Fitting an antibody to an IrrE-like domain

A glutamate sits on a short helix, just after a proline, with an aspartate and more glutamates close by. This acidic stretch belongs to our target, a bacterial IrrE N-terminal-like domain-containing protein.

Target sequence: MNELKTKDALSSNQQIDEQKINEIVRKLERINLKFDNRIKGYGFSDPEEREIILNLKRHKGDINELLNTFWHEALHIIGYDEDETIKIASQIEKIPYARELAMKMIIKALIKKLSPGSEVYKLKNSNS

Starting antibody Fv, heavy and light variable domains: VH: EVQLVESGGGLVQPGGSLRLSCAASEFTIEQKAMSWVRQAPGKGLEWVSVILVDGSTYYADSVKGRFTISRDNSKNTLYLQMNSLRAEDTGVYYCARRGYRAFIYWGQGTLVTVSS VL: DIQMTQSPSSLSASVGDRVTITCQASQDIKTYVNWYQQKPGKAPKLLIFDAPALDTGVPSRFSASGSGTDFTFTISSLQPEDIATYYCHQSRSSLRTFGQGTRLEIK

Predicted complex (target, then binder):
């Protein structure tokens, strides 16, 4: 198969395989995944901090929407533009392998949030 | 609680050098973007420099080529090496930690005075 | 560079007054604006991030709005302890530029 045709097809409407997902996940090493219901939107990201923040309350327990939000913010971390991110996130969130990896990262971050000294509590009580 | 303590400010002649330090506590400095922000007497805040989690550095145009931000992770300390100092570099220098794209923690500041 | 133009540069108001401060960005910064309070001799303190989110412990009389290039910070009923200089700050770009500040005084 011609590599130029493969690259062109992938950039437009190509199926995402496990190799591509692993490449994306490798680029997400050392992300700071946090939860904060005070943020305005469903998710928030700062690529320079490698920071992703999710508003769990806004998702109302919809796991599919939460996974879409997670992948949307993760793709911003690694530099995809808004149009690419929307398209790719909607494809990735449906792939069982990607869902498992995202859920592992989310669960790990939730366990960390419940630990003493969690970074989710960004500001100390100023009245204490 | 998170604390940032700056030191190393003082009086220096134009063309001289100073190294500022910012000791961090209650978090690992390597895991956060760290910045310097300065304030000339009676003036507003001016961002100076950042070192990102991945070690990338960025500088305001006014200090490029003269200032170097760095960190020593074993000492949990941020540094600002200031060379070729000018009178307009006079001010209070704050170190600050980022989060939520904002500066959520600030040190008390250290005064740098550049005059003959 | 993204420039932040803050207005007014100084303002006098009475206790109980509604105070409004504006910032204009030189280009679209979406909602990536933060607001800080600085009292004389102290480091700045974050009040509002990713507007309109209030930081923990910030009184509800403080609010902010805006998107794109035009942003507004409001104190709904001025209190004596609100005497300070207020700064807007863009966080869209790596350069993190500040507005020039607004000095707020009590009449």
């Amino acid at each position: 198969m011609n590599e130029l045709k493969t690259k062109d097809a992938l950039s437009s409407n190509q199926q995402i395989d496990e190799q591509k997902i692993n490449e994306i996940v490798r680029k997400l090493e050392r992300i700071n995944l946090k939860f904060d219901n005070r943020i305005k939107g469903y998710g928030f990201s700062d690529p320079e901090e490698r920071e992703i923040i999710l508003n769990l309350k806004r998702h109302k327990g919809d796991i599919n929407e939460l996974l879409n939000t997670f992948w949307h913010e993760a793709l911003h971390i690694i530099g995809y533009d808004e149009d690419e991110t929307i398209k790719i996130a909607s494809q990735i969130e449906k792939i069982p392998y990607a869902r498992e990896l995202a859920m592992k990262m989310i669960i790990k971050a939730l366990i960390k949030k419940l630990s003493p000294g969690s970074e989710v509590y960004k500001l100390k009580n100023s009245n204490s | 609680e998170v604390q940032l303590v700056e030191s190393g400010g003082g009086l220096v002649q134009p063309g001289g050098s100073l190294r500022l330090s910012c000791a961090a506590s209650e978090f690992t400095i390597e895991q956060k973007a760290m910045s310097w922000v300065r304030q000339a007497p009676g003036k507003g805040l001016e961002w100076v420099s950042v070192i990102l989690v991945d070690g990338s550095t960025y500088y305001a145009d006014s200090v490029k080529g003269r200032f170097t931000i760095s960190r020593d992770n074993s000492k949990n300390t941020l540094y600002l090496q200031m060379n070729s100092l000018r009178a307009e570099d006079t001010g209070v220098y704050y170190c600050a930690r980022r989060g939520y794209r904002a500066f959520i923690y600030w040190g008390q500041g250290t005064l740098v005075t550049v005059s003959s | 560079d993204i420039q932040m133009t803050q207005s007014p540069s100084s303002l006098s108001a009475s206790v109980g007054d509604r105070v409004t401060i504006t910032c204009q960005a030189s280009q679209d910064i979406k909602t990536y604006v933060n607001w800080y309070q600085q009292k004389p001799g102290k480091a700045p303190k974050l009040l509002i991030f990713d507007a309109p989110a209030l930081d923990t412990g910030v009184p509800s009389r403080f609010s902010a709005s805006g998107s794109g290039t035009d942003f507004t910070f409001t104190i709904s009923s001025l209190q004596p302890e609100d005497i300070a200089t207020y700064y807007c700050h863009q966080s869209r770009s790596s350069l993190r530029t500040f507005g020039q500040g607004t000095r707020l005084e009590i009449k």

Every structure here, and every gain, loss or tie, is a computational estimate rather than a measurement. Binder residues are labelled heavy or light and numbered sequentially along each chain. Each variant is built from and compared with the reference, the best design so far. Initially that is the starting antibody, which cannot be placed reliably on the target.

What does heavy R98S do to binding? Prediction: it impairs binding. This CDR-H3 mutation trades a long, positive side chain for a small hydroxyl. Losing charge could matter near an acidic surface, but neither design docks convincingly, so that is only a guess. The arginine stays.

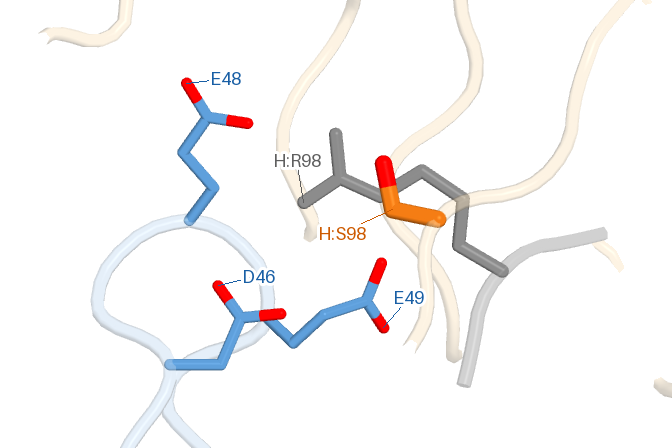
Heavy R98S with target D46, E48 and E49; close-ups show the old side chain in gray, the new in orange and target residues in blue. The close-ups each come from a single predicted structure, whose polar contacts are dashed; the discussion ignores those that don't recur across predictions.

Does heavy L52F strengthen or weaken binding? Prediction: it weakens it. An aromatic ring replaces leucine in CDR-H2. The added bulk may be hard to accommodate, though with the binding geometry uncertain before and after, we cannot point to a clash. The reference is unchanged.

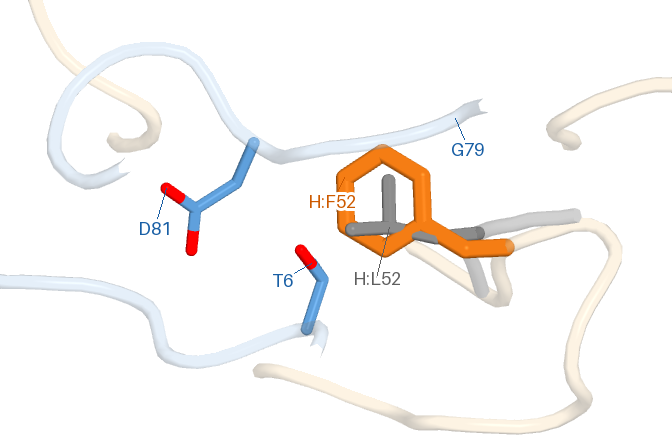
Heavy L52F with target T6, G79 and D81, the old binder laid onto the new pose.

What is your call on heavy Y105F: keep, cut or indifferent? Prediction: indifferent, as binding is flat. This CDR-H3 residue loses only its hydroxyl, and the antibody still finds no dependable placement. We stay with tyrosine.

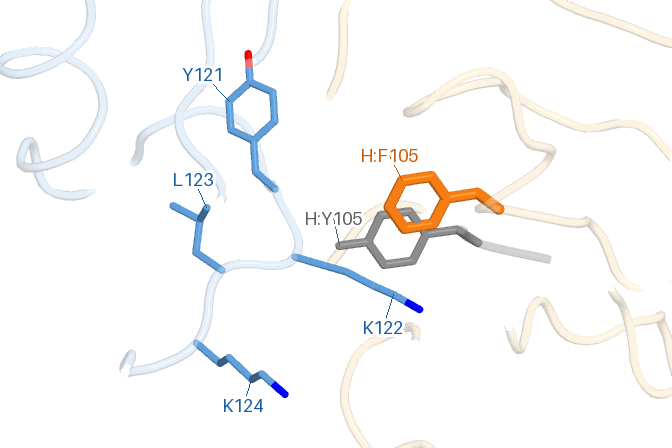
Heavy Y105F with target Y121, K122, L123 and K124.

Would heavy E105, from the mutation Y105E, be a step backward? Prediction: yes, binding worsens. There are no trustworthy contacts to explain it. Since phenylalanine is tolerated here, we might infer that the ring is useful or that a negative charge is unwelcome. The mutation is dropped.

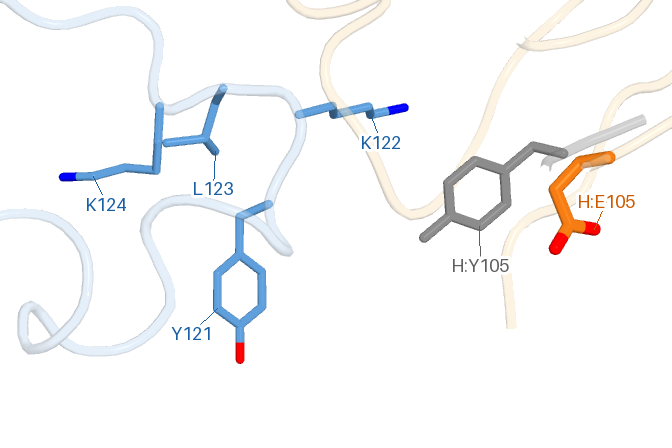
Heavy Y105E with target Y121, K122, L123 and K124.

How does light S94Y affect binding? Prediction: it impairs it. A small polar residue in CDR-L3 becomes a large aromatic one. Both complexes are too uncertain to reveal a cause, and the starting antibody remains the reference.

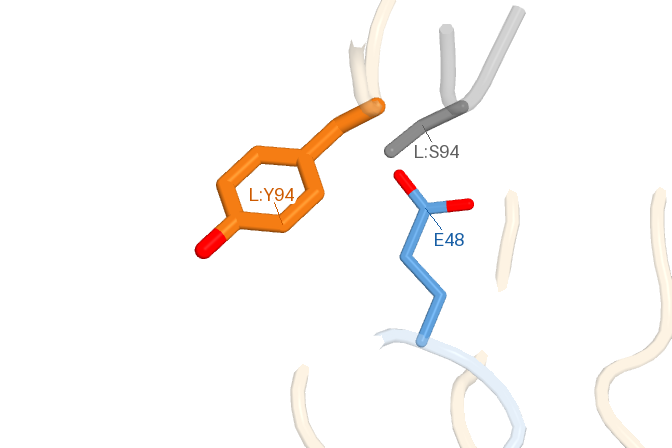
Light S94Y with target E48.

Should heavy L52T + light S94H strengthen or weaken binding? Prediction: the pair strengthens it. The antibody, previously unsettled, now has a credible placement. Heavy T52 in CDR-H2 rests against target E48, while light H94 in CDR-L3 both touches and hydrogen-bonds to that same glutamate.

Threonine is smaller and more polar than leucine or phenylalanine, which plausibly suits a charged neighbor. Histidine may offer a hydrogen bond at a reach that neither serine nor tyrosine matches. Because the mutations arrive together, we cannot credit either alone. Both enter the new reference.

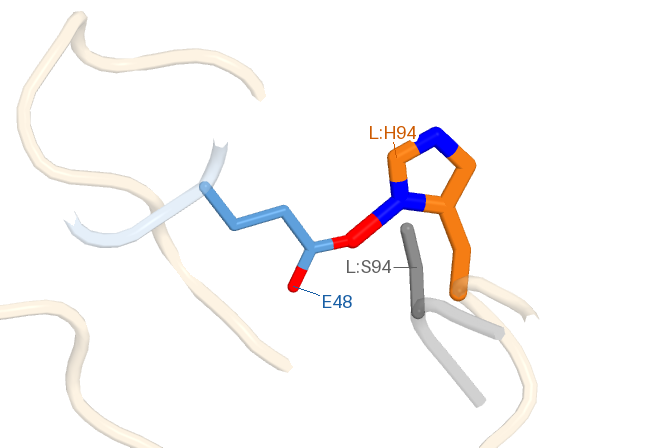
Light S94H with target E48.

Keep, cut or indifferent on heavy V53F + heavy G99M? Prediction: indifferent, with binding about level. In CDR-H2, heavy V53 makes a backbone-to-backbone hydrogen bond with target E48 and leans on target E49. Phenylalanine preserves both and extends its packing to target E48 and R50. In CDR-H3, heavy G99 has no lasting contact, and methionine only grazes target K34, E51 and E119.

Meanwhile the antibody shifts, separating heavy K32 from the like-charged target K34 but breaking the salt bridge from light R96 to target D46. Gains and losses may cancel. Neither mutation is carried forward.

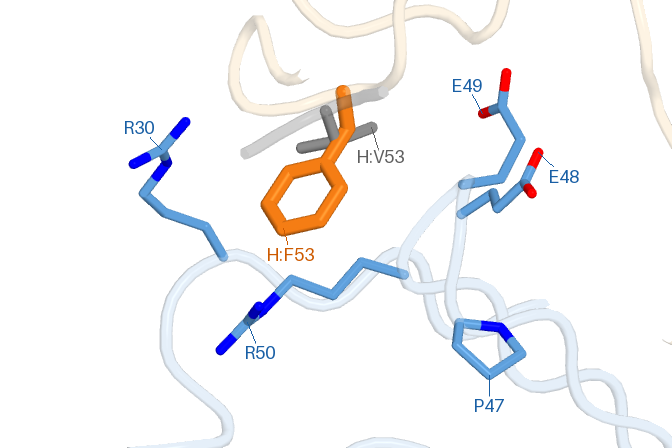
Heavy V53F with target R30, P47, E48, E49 and R50.

Would heavy Y105F be a step backward on the present reference? Prediction: no, more like standing still. Neither ring holds a steady contact with the target, so the hydroxyl appears to contribute little to the interface. Tyrosine remains.

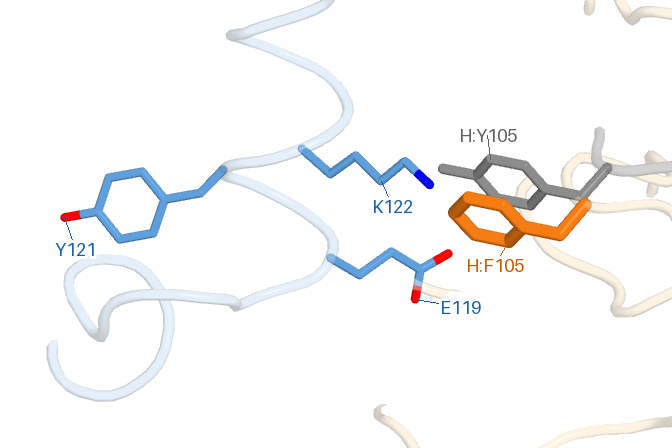
Heavy Y105F with target E119, Y121 and K122.

What does light R96K do to binding? Prediction: it enhances binding. The CDR-L3 arginine forms salt bridges with target D46 and E48, whereas lysine retains only the one to E48. The antibody also repositions, bringing heavy V50 against target E48, heavy R98 against target E49 and light P52 against target R38. Perhaps the slimmer charged tip permits a better overall fit, worth more than the lost bridge. Lysine joins the reference.

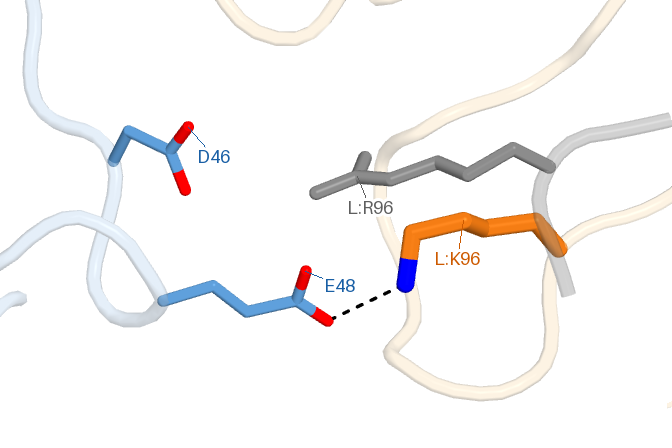
Light R96K with target D46 and E48.

Is heavy T52Y likely to strengthen or weaken binding? Prediction: it weakens it greatly. Threonine sits against target E48, and with tyrosine the whole complex loses its reliable arrangement. Recall that phenylalanine also fares poorly here: the likely lesson is that this CDR-H2 position lacks room for an aromatic ring. We retain threonine.

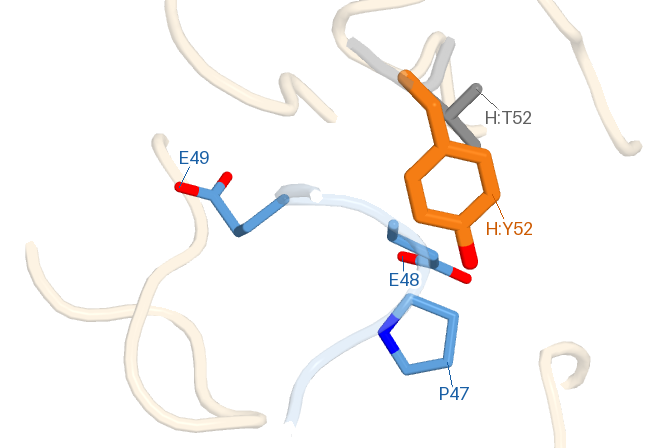
Heavy T52Y with target P47, E48 and E49, the variant laid onto the earlier design's pose.

How would you call heavy E30W: keep, cut or indifferent? Prediction: indifferent, as binding hardly moves. The CDR-H1 glutamate only brushes target R30, and tryptophan finds no stable partner. Light P52 also loses touch with target R38 and I39, at no evident cost. So drastic a swap with so little effect suggests a peripheral position. The reference stands.

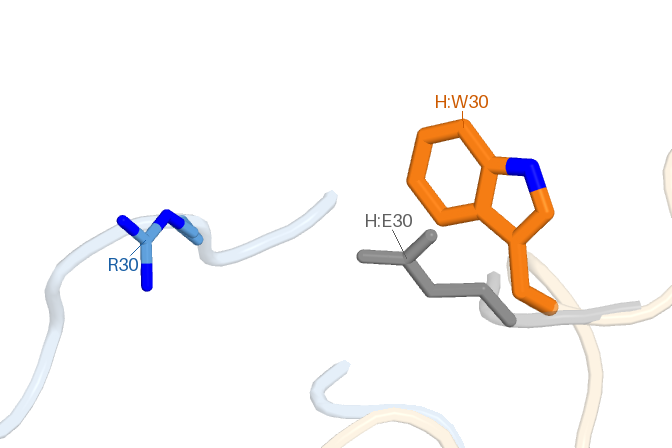
Heavy E30W with target R30.

Does light K30Q set this binder back? Prediction: no, binding stays about where it is. The CDR-L1 lysine forms a salt bridge with target E82, which neutral glutamine scarcely reaches. As the antibody shifts, light A51 comes to rest on target F44. Either that packing compensates or the bridge is worth little, as is common for charge pairs exposed to water. The mutation is not adopted.

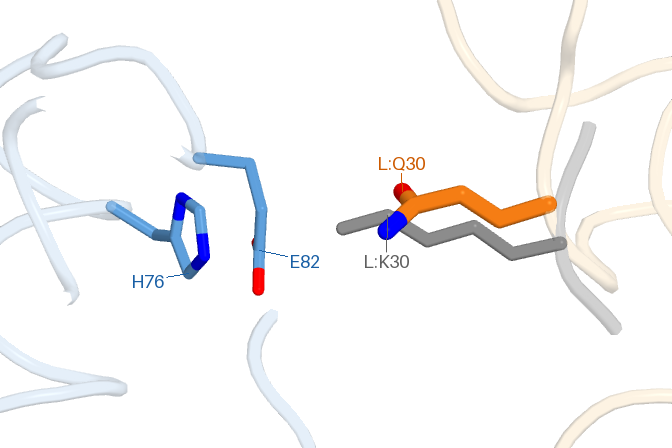
Light K30Q with target H76 and E82.

What happens to binding with heavy K32H? Prediction: it improves. The CDR-H1 lysine makes a salt bridge to target E49 but also lies near the positive target K34. Histidine, usually neutral, hydrogen-bonds to E49 and lays its ring against it, plausibly holding the partner while easing the repulsion.

The antibody moves as well, so the explanation may not be purely local. Heavy Q31 gains a backbone hydrogen bond with target N32, while heavy R71 and R97 approach the like charges of target R30 and K34, respectively. Lost are the light K30 bridge to target E82 and the packing of heavy V50 and light P52 against target E48 and R38. This variant becomes the reference.

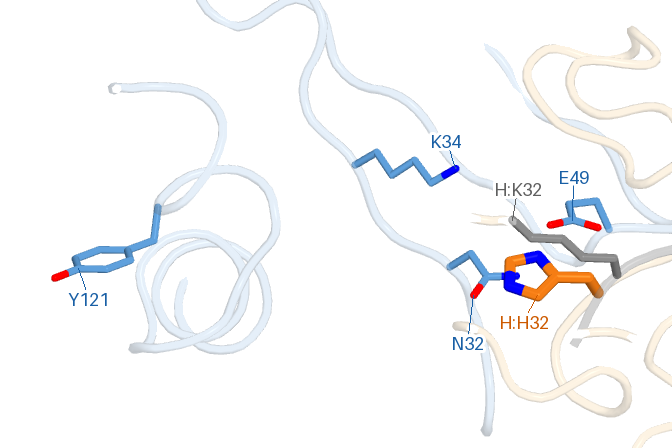
Heavy K32H with target N32, K34, E49 and Y121.

Will heavy R98S + light S93T strengthen or weaken binding? Prediction: neither, it stays about the same. Heavy R98 forms salt bridges with target D46 and E48 and lies against E48 and E49; serine keeps only the packing with E49. Light position 93, in CDR-L3, has no persistent contact either way.

A shift may make up for the lost bridges. Heavy V50 meets target E48 again, heavy Y100 hydrogen-bonds to target R38, and heavy R101 gains a backbone hydrogen bond with target D46. Heavy R71 and R97 leave their like-charged neighbors, although heavy Q31 loses its bond. Since R98S alone harms the starting design, its cost seems to depend on context. Neither mutation is retained.

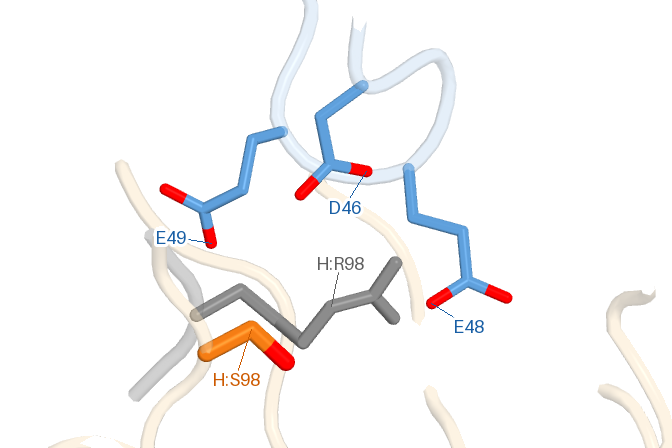
Heavy R98S with target D46, E48 and E49.

Keep, cut or indifferent on heavy H32I? Prediction: cut, because binding worsens sharply. Isoleucine's side chain cannot replace histidine's hydrogen bond and makes only glancing contact with target E49. Heavy Q31 also loses its bond with target N32. New packing between heavy D54 and target R50, a restored bridge from light K30 to target E82, and the separation of heavy R97 from target K34 do not rescue it. Target E49 appears to need a polar partner here, so histidine stays.

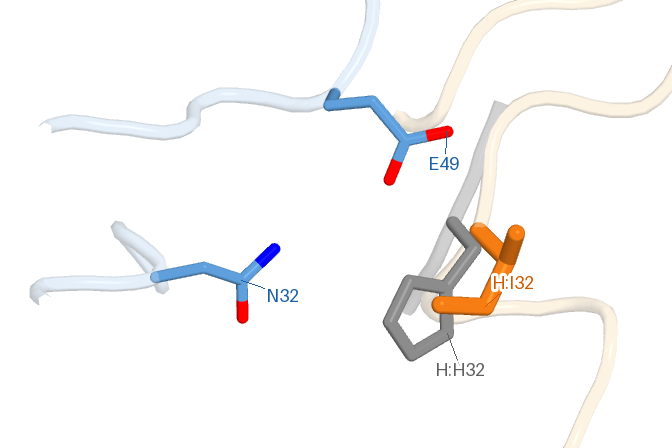
Heavy H32I with target N32 and E49.

The best design overall carries heavy K32H + heavy L52T + light S94H + light R96K. It is predicted to bind far better than the start, though confidence in its modelled interface is only moderate.

Final sequence: VH: EVQLVESGGGLVQPGGSLRLSCAASEFTIEQHAMSWVRQAPGKGLEWVSVITVDGSTYYADSVKGRFTISRDNSKNTLYLQMNSLRAEDTGVYYCARRGYRAFIYWGQGTLVTVSS VL: DIQMTQSPSSLSASVGDRVTITCQASQDIKTYVNWYQQKPGKAPKLLIFDAPALDTGVPSRFSASGSGTDFTFTISSLQPEDIATYYCHQSRSHLKTFGQGTRLEIK

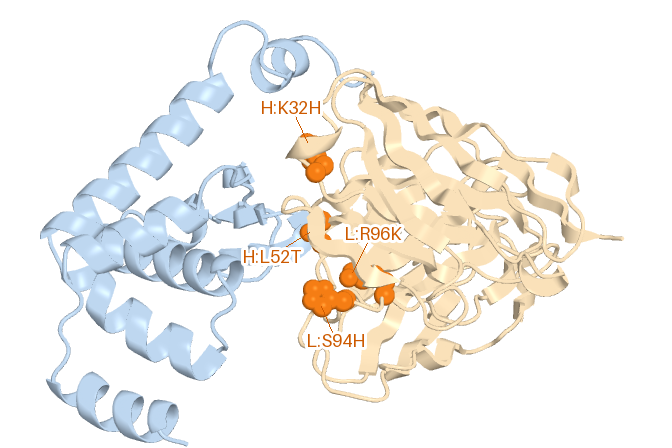
The whole final complex, with the target in pale blue, the binder in pale orange and side chains that differ from the start as orange spheres.

What, then, does this target want? The predictions favor well-fitted polar and positive side chains around its acidic helix. Target E48 is met by a compact threonine at heavy 52, a hydrogen-bonding histidine at light 94 and a lysine, preferred to arginine, at light 96. Target E49 favors histidine at heavy 32 over lysine or isoleucine. Heavy A33 and V53 add backbone hydrogen bonds to these glutamates, and heavy R98 supplies salt bridges whose importance seems to vary with context.

Around that center, heavy Y100 lies against target D36, I39 and I53, and heavy R101, light Y32 and light D50 gather on target F44. Light F49 and CDR-L2 engage target R38. These contacts are modelled, but no mutation tests them directly.

The predictions argue against aromatic bulk at heavy 52, isoleucine at heavy 32 and, at least in the starting antibody, tyrosine at light 94 or glutamate at heavy 105. They show little return from the changes tried at heavy 30 and light 30, and they favor a good fit around the target's two glutamates over simply collecting salt bridges.